Mutating a minibinder against an LprI-like domain from Vibrio

The surface this binder covers is a stretch of helices with a loop along one edge, on a Vibrio lysozyme inhibitor LprI-like N-terminal domain-containing protein. Leucine, methionine and tyrosine side chains lie there among polar and charged ones. The binder is a three-helix protein of 63 residues. Nothing here was measured: every structure and every effect comes from a structure prediction model.

Target sequence: MMRPYTLKTLLILSSFWLGGCAQSTQAVEPSRTELSTETQGSKEPAKTQRSAEYISCSQKALARLDYTRCQSAELQREDVLLNQEYQSAIKRIQTFRHEDLKHMQNLWIKYRDAKCNFFYHKESGSGGQNDAMDCYIDMSQQRTDELKALF

Starting binder sequence: MEISEEKVEEIVEEVFEDAEEYGFDDSQVYFELFMRMRPPYGGVDEGLSELMEEALERFKAEQ

Predicted complex (target, then binder):
């Protein structure tokens, strides 16, 4: 009877059996935040931060209206920063690029609205409005960062 | 974009009509007011929060 050394077999088994039997310590790979954990605490480039003002506001929130107030205030803060950066970018870039930047910003606004309004419809009640607001906040921060890289 | 008092009242009336038609709660009224009143590019609109809170108080008083 052939006795393959389990040492080699174990290594191969652990390498190719991601979800195989005994891969009980797959905490690294299955807990790689592939699905649900990615939505919490992730610092991906698509994820953004909330201000100290927002965090304080949201910690005191008791109802959906309170959260919506916190989100609208945060979006207004992000809108100020976005507008400031857009005006700064216009001053930094060559004049022959100004129409292209304006065109790009108009397209970005339309895309932002389409994307963020996907989460909310007035006919379905207030469900999803907080997701829509988070989308607006996140996209504004991301766009501000994109504009900072232009020169 | 600056928003006029006439446009603000138009938005408030539209939101209140939608609230009656679709059954908005106070959070949804606030959200709709904010999204319709804010400048499309963003920017500073001092008094926006005050306008929204005044409109929300009107909505609650009419309930």
């Amino acid at each position: 009877m052939m006795r393959p050394y389990t040492l080699k077999t174990l290594l191969i088994l652990s390498s190719f059996w991601l979800g195989g039997c005994a891969q009980s310590t797959q905490a690294v790979e299955p807990s790689r935040t592939e699905l649900s954990t990615e939505t919490q605490g992730s610092k991906e480039p698509a994820k953004t931060q909330r201000s100290a003002e927002y965090i304080s506001c949201s910690q005191k929130a008791l109802a959906r209206l309170d959260y919506t107030r916190c989100q609208s205030a945060e979006l207004q803060r992000e809108d100020v920063l976005l507008n400031q950066e857009y005006q700064s970018a216009i001053k930094r870039i060559q004049t022959f690029r100004h129409e292209d930047l304006k065109h790009m910003q108009n397209l970005w606004i339309k895309y932002r609205d389409a994307k963020c309004n996907f989460f909310y419809h007035k006919e379905s009640g207030s469900g999803g409005q907080n997701d829509a607001m988070d989308c607006y906040i996140d996209m504004s921060q991301q766009r501000t960062d994109e504009l900072k890289a232009l020169f | 974009m600056e928003i006029s008092e006439e446009k603000v009242e138009e938005i408030v009336e539209e939101v209140f009509e939608d609230a009656e038609e679709y059954g908005f709660d106070d959070s949804q009224v606030y959200f709709e007011l904010f999204m319709r009143m804010r400048p499309p590019y963003g920017g500073v609109d001092e008094g926006l929060s005050e306008l929204m809170e005044e409109a929300l108080e009107r909505f609650k008083a009419e309930q």

The binder's second helix lies across the site, presenting Ser27, Gln28, Tyr30, Phe31, Glu32, Phe34 and Met35. Its first helix meets the target loop around Lys122, while its third helix and the loop before it reach target Leu65, Arg69, Gln76 and Asp79. Each mutant is made from, and compared with, the best design so far, called the template. Mutations always refer to the binder.

Gln28Tyr+Met35Leu+Lys60Ser is predicted to be very harmful. Binder Gln28 hydrogen bonds to target Tyr120 and to the backbone of Lys122 and Ser126. Tyrosine keeps only a contact with Tyr120, and the binder moves on the target. Leu35 still meets target Tyr136, and Ser60 removes a positive charge near target Arg69, so the lost hydrogen bonds are the likeliest cause.

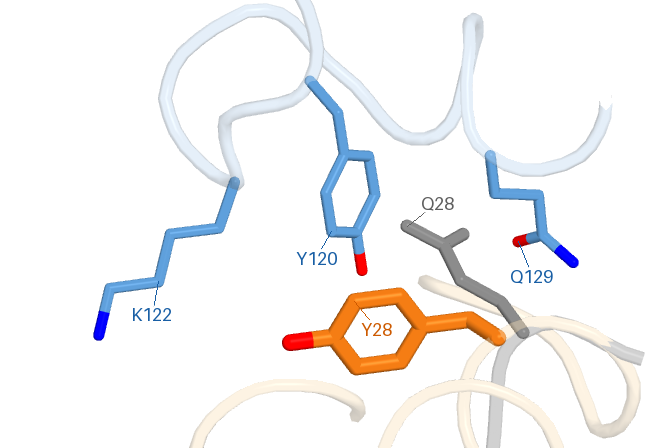
Gln28Tyr near target Tyr120, Lys122 and Gln129, with the old binder laid onto the new pose; in close-ups the old side chain is gray, the new one orange and the target's residues blue. These views use one predicted model apiece and draw its polar contacts as dashes; the description keeps to bonds found in a majority of the models.

With Tyr22Arg+Gln28Thr+Tyr30Glu, the modelled interface deteriorates sharply. The shorter Thr28 bonds to target Gln129 instead of the loop, and Arg22 loses the tyrosine's contact with target Glu123. The binder shifts, and its Asp18 and Phe24 let go of target Lys122. Glu30 does form a salt bridge with target Arg69, but this apparently cannot make up for the losses.

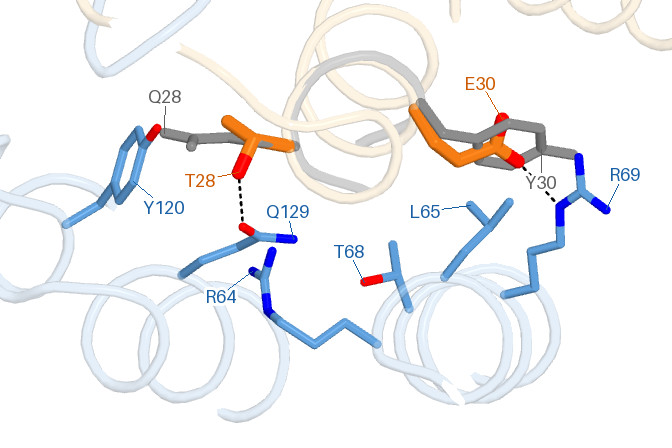
Gln28Thr and Tyr30Glu with target Arg64, Leu65, Arg69, Tyr120 and Gln129, the old binder laid onto the new pose.

Phe31His+Phe34Tyr+Arg38Gln is computed to be unfavorable. The smaller, more polar His31 no longer reaches target Ala132. Tyr34 gains a hydrogen bond to the backbone of target Ser72 but leaves Met133, which both phenylalanines touch in the template. Gln28 loses some of its hold, and Gln38, being neutral, cannot keep the arginine's salt bridge to target Asp79. Any of these could contribute.

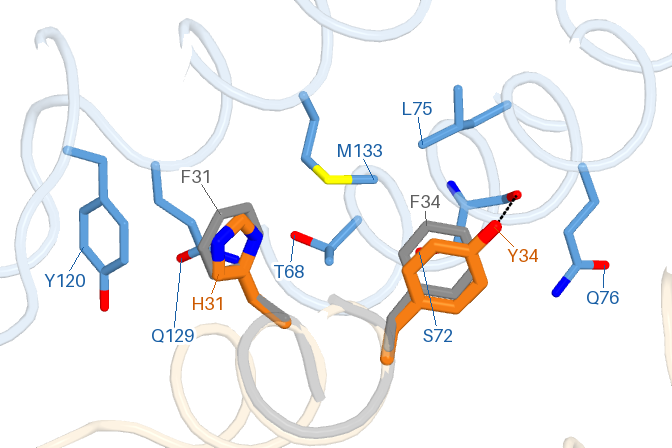
Phe34Tyr and Phe31His among target Ser72, Leu75, Gln76, Tyr120, Gln129 and Met133.

The predicted effect of Tyr22Arg+Phe34Trp+Met35Phe is negative. Trp34 retains target Leu75 and Met133 but trades Ser72 and Gln76 for Tyr136, the former partner of Met35. Phe35 lies against target Asn117 instead. Arg22 pairs with target Glu123, yet the binder is displaced and loses nonpolar contact with Lys122. The larger rings may not fit the original arrangement.

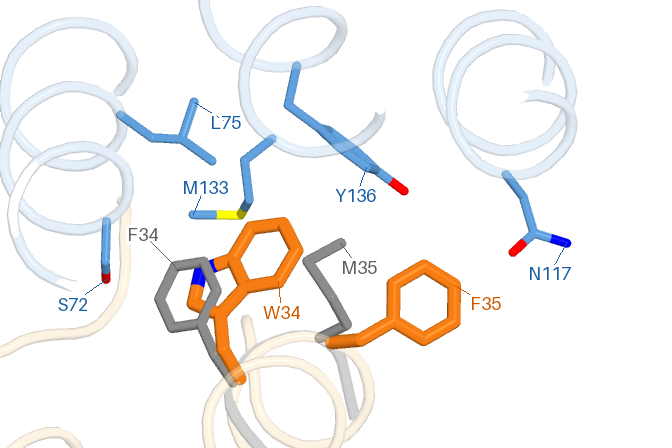
Phe34Trp and Met35Phe with target Ser72, Leu75, Asn117, Met133 and Tyr136, the old binder laid onto the new pose.

Asp18Asn+Tyr30Lys+Arg36Gln is predicted to be severely damaging. Asn18 gives up the salt bridge to target Lys122 and only grazes it. Tyr30 lies against target Leu65 and Arg69, whereas Lys30 contacts Leu65 and Thr68, perhaps repelled by the arginine. Gln36 takes a positive charge away from Lys122, which sounds useful, but any benefit is hidden by the rest.

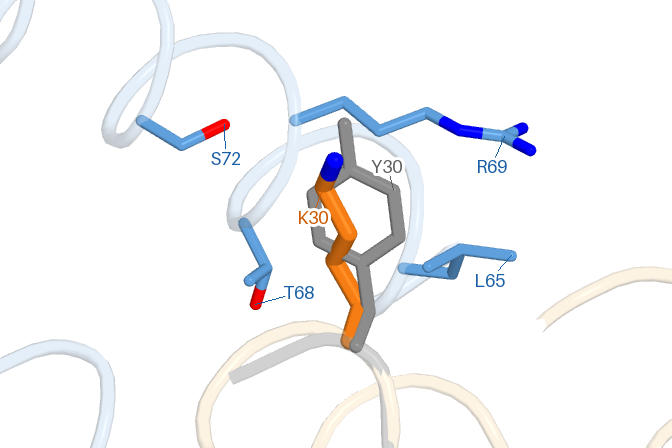
Tyr30Lys beside target Leu65, Thr68, Arg69 and Ser72.

Ser27His+Phe31Gln+Gly43Arg is predicted to be harmful. His27 still bonds to target Gln129 but lacks the serine's hydrogen bond to Thr68. Gln31 also bonds to Gln129, while abandoning target Tyr120 and Ala132, and Arg43 finds no lasting partner. A new hydrogen bond seems a poor exchange for the broad face of a phenyl ring.

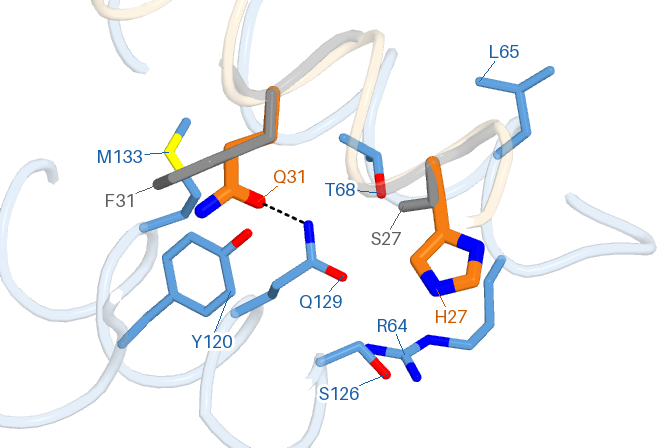
Ser27His and Phe31Gln with target Arg64, Thr68, Tyr120, Gln129 and Met133, the old binder laid onto the new pose.

Gln28Asn+Phe31Lys+Leu56Tyr is computed to be highly unfavorable. Asn28, one methylene shorter than glutamine, reaches target Ser126 and Gln129 but not Tyr120. Lys31 also loses Tyr120, along with Ala132, and brings a charge to a largely nonpolar patch. Tyr56 touches target Leu65 as the leucine does, so suspicion falls on the other two mutations.

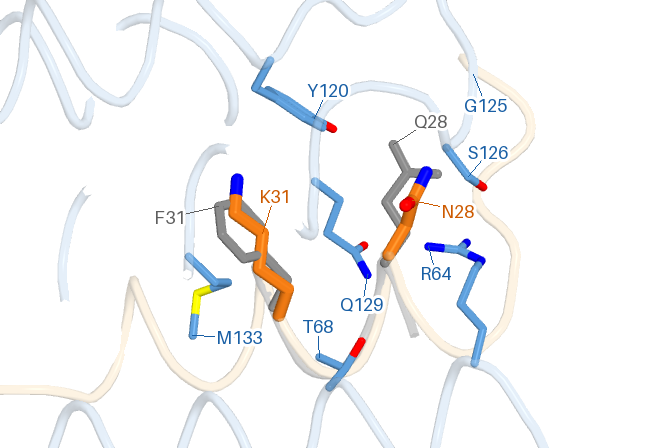
Gln28Asn and Phe31Lys with target Tyr120, Gly125, Ser126, Gln129 and Met133, the old binder laid onto the new pose.

For Glu32Phe+Leu48Arg+Glu53Arg, the predicted effect is strongly negative. The binder cannot be placed reliably, so we can reason only from the template. Phenylalanine cannot make the hydrogen bond from Glu32 to target Tyr120, and Arg53 would turn a salt bridge with target Arg69 into repulsion. Leu48 only skims target Gln76.

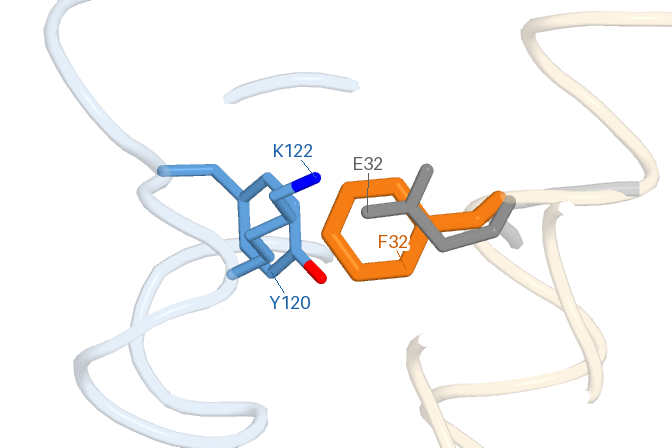
Glu32Phe near target Tyr120 and Lys122, with the mutant laid onto the earlier design's pose.

Asp45Pro+Gly47Asn+Ser49Thr is predicted to be helpful. Thr49 keeps the serine's hydrogen bond to target Gln76, and binder Val44 now touches that glutamine too. Neither Pro45 nor Asn47 has a persistent target contact. Proline might stiffen the binder loop, and it replaces an acid in an already acidic binder, but the three effects cannot be separated. This mutant becomes the template.

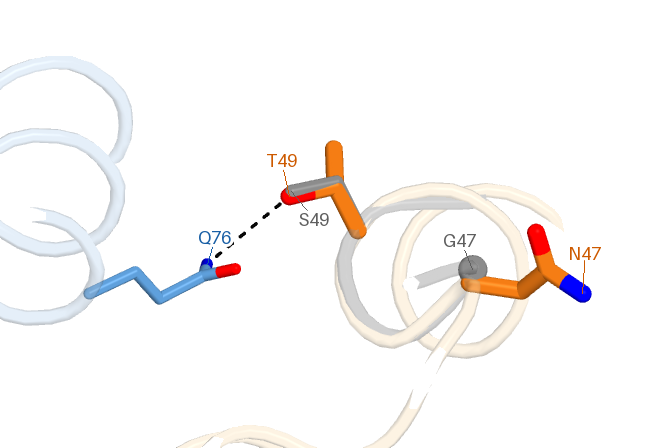
Ser49Thr and Gly47Asn with target Gln76, the old binder laid onto the new pose.

Val8Ala+Glu46Val+Lys60Arg is predicted to be harmless, though no gain either. Positions 8 and 46 stay clear of the target before and after, and Arg60 keeps a positive charge near target Arg69, just as lysine does. The template stays as it is.

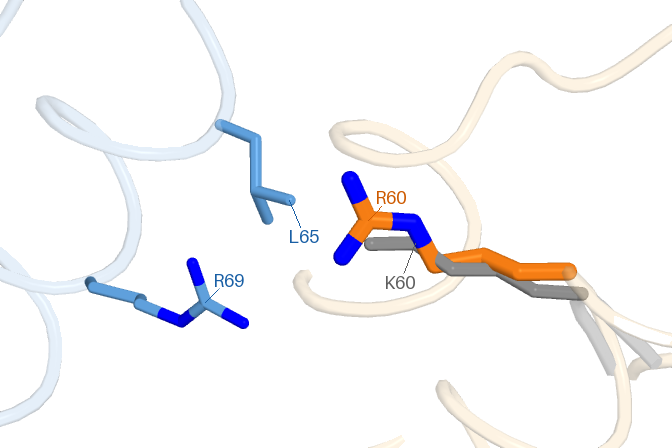
Lys60Arg near target Leu65 and Arg69.

With Val8Ala+Glu32Asn+Glu62Gln, the modelled interface improves. Asn32 preserves the hydrogen bond to target Tyr120 with a shorter, neutral side chain, while positions 8 and 62 lie off the interface. Binder Gln28 actually loses its bonds to the target loop's backbone, so those are not indispensable, although it keeps Tyr120. The contacts do not explain the gain; removing two negative charges may play a part. All three mutations pass into the template.

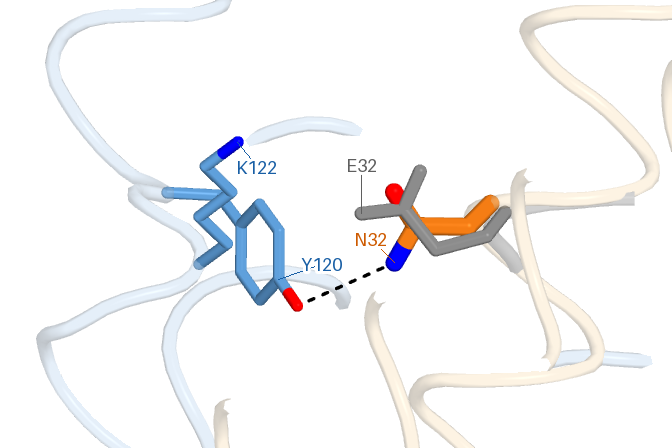
Glu32Asn beside target Tyr120 and Lys122.

Lys7Glu+Arg38His+Pro39Arg is predicted to be very damaging. His38 still touches target Leu75, but offers Asp79 a hydrogen bond in place of a salt bridge. Neither Glu7 nor Arg39 engages the target. The backbone of binder Pro40 loses its hydrogen bond to target Arg112, suggesting that the loop has changed shape, and Gln28 sits less closely against Tyr120.

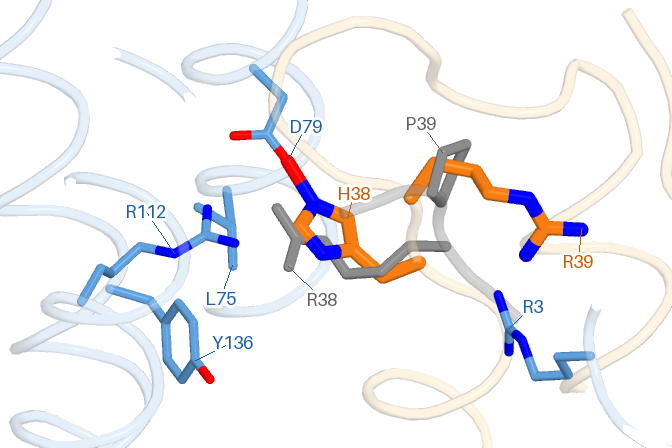
Arg38His and Pro39Arg with target Leu75, Asp79, Arg112 and Tyr136.

Pro39Arg+Glu46Val+Lys60Arg is computed to be unfavorable. Arg39 and Val46 make no lasting contact, and Arg60 remains near target Arg69. Elsewhere, binder Asp26 leaves target Leu65 and Gln28 leans toward Gly125. Glu46Val and Lys60Arg were part of a neutral mutant on the previous template, which points to Pro39Arg. Proline restricts the backbone, so it may matter without touching the target.

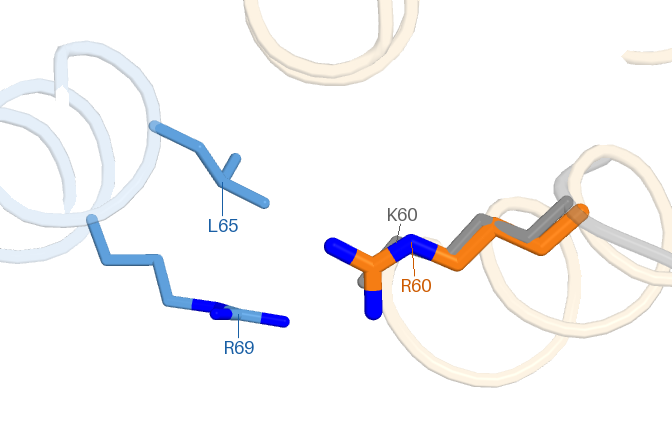
Lys60Arg alongside target Leu65 and Arg69.

The predicted effect of Arg38His+Pro39Arg+Glu46Val is negative. Again His38 replaces the salt bridge to target Asp79 with a hydrogen bond, and binder Pro40 releases target Arg112. The setback is smaller than when Lys7Glu accompanies the same pair. The contacts do not account for that difference, though this mutant removes an acid where the other adds one.

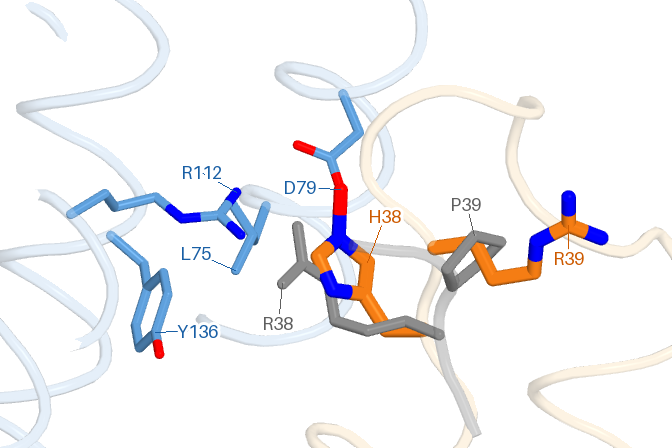
Arg38His and Pro39Arg near target Leu75, Asp79, Arg112 and Tyr136.

With Tyr30Asp+Phe34Ile+Pro40Glu, the modelled interface deteriorates badly, and no dependable binding position emerges. In the template, Tyr30 covers target Leu65 and Arg69, Phe34 spans Ser72, Leu75, Gln76 and Met133, and Pro40 bonds to Arg112 through its backbone. Shrinking both rings while freeing the loop plausibly removes too much support at once.

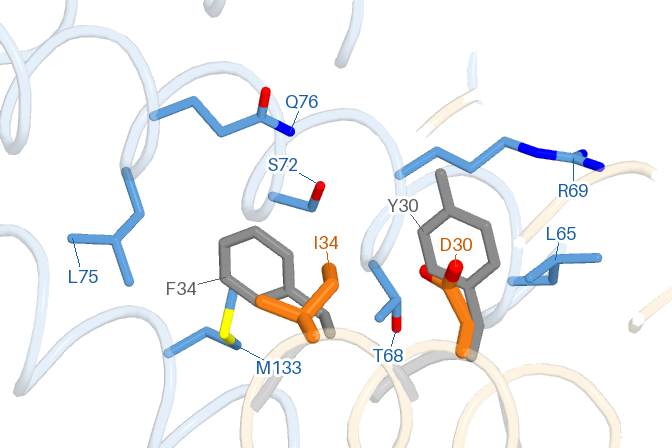
Tyr30Asp and Phe34Ile with target Leu65, Arg69, Ser72, Leu75, Gln76 and Met133, the mutant laid onto the earlier design's pose.

Ser27Tyr+Asn32His+Leu48Phe is predicted to be damaging. Tyr27 gains a hydrogen bond to target Arg64 but, like histidine earlier, loses the one to Thr68. His32 keeps the bond to target Tyr120 and adds contact with Lys122, while Phe48 only brushes Gln76, which Leu48 rests against in this template. Binder Asp25 and Val44 lose target Ser126 and Val80, respectively. The added bulk may disturb the fit despite the new contacts.

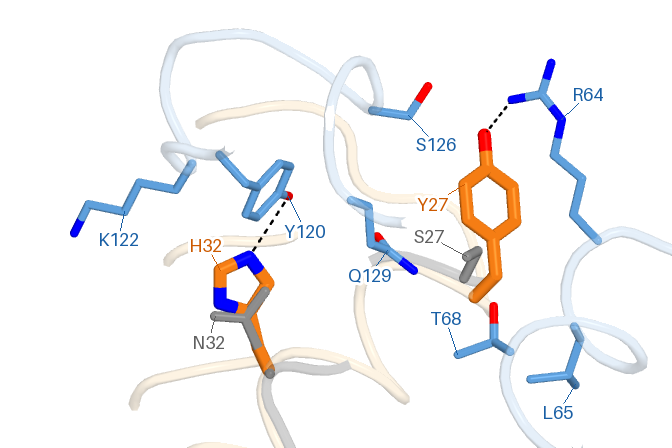
Ser27Tyr and Asn32His among target Arg64, Leu65, Thr68, Tyr120, Lys122, Ser126 and Gln129.

The best design overall is the standing template, Val8Ala+Glu32Asn+Asp45Pro+Gly47Asn+Ser49Thr+Glu62Gln. It is computed to be far more favorable than the start, and its interface is predicted with confidence.

Final binder sequence: MEISEEKAEEIVEEVFEDAEEYGFDDSQVYFNLFMRMRPPYGGVPENLTELMEEALERFKAQQ

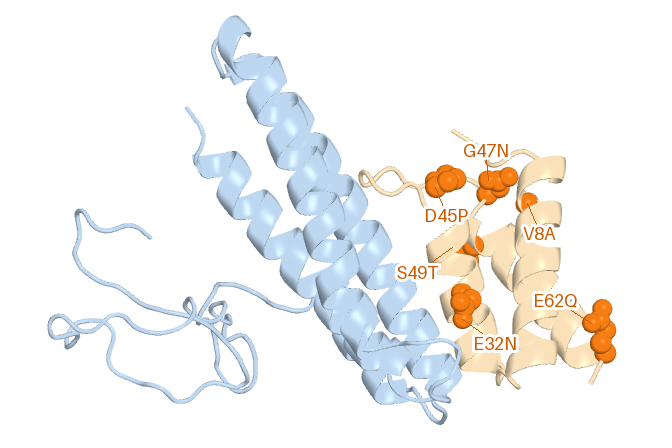
The whole final complex, with the target pale blue, the binder pale orange and side chains that differ from the start as orange spheres.

What this target wants must be inferred, since every mutant combines several mutations. The predictions favor an interface carried by the binder's second helix: Phe31 and Phe34 around target Met133, Tyr30 over Leu65 and Arg69, and Met35 against Tyr136. They favor a small hydroxyl side chain at 27 for target Thr68 and Gln129, glutamine at 28 and a compact hydrogen bonding residue at 32 for Tyr120, and threonine or serine at 49 for Gln76.

Around the rim, the favored designs keep binder Tyr22 against the target loop and pair binder Asp18 with target Lys122, Arg38 with Asp79, and Glu53 with Arg69. They retain the prolines at 39 and 40, and both gains coincide with removing acids that form no salt bridge to the target. The predictions argue against bulk at 27, shortening or enlarging Gln28, making the central rings polar or changing their size, and giving up the rim's salt bridges.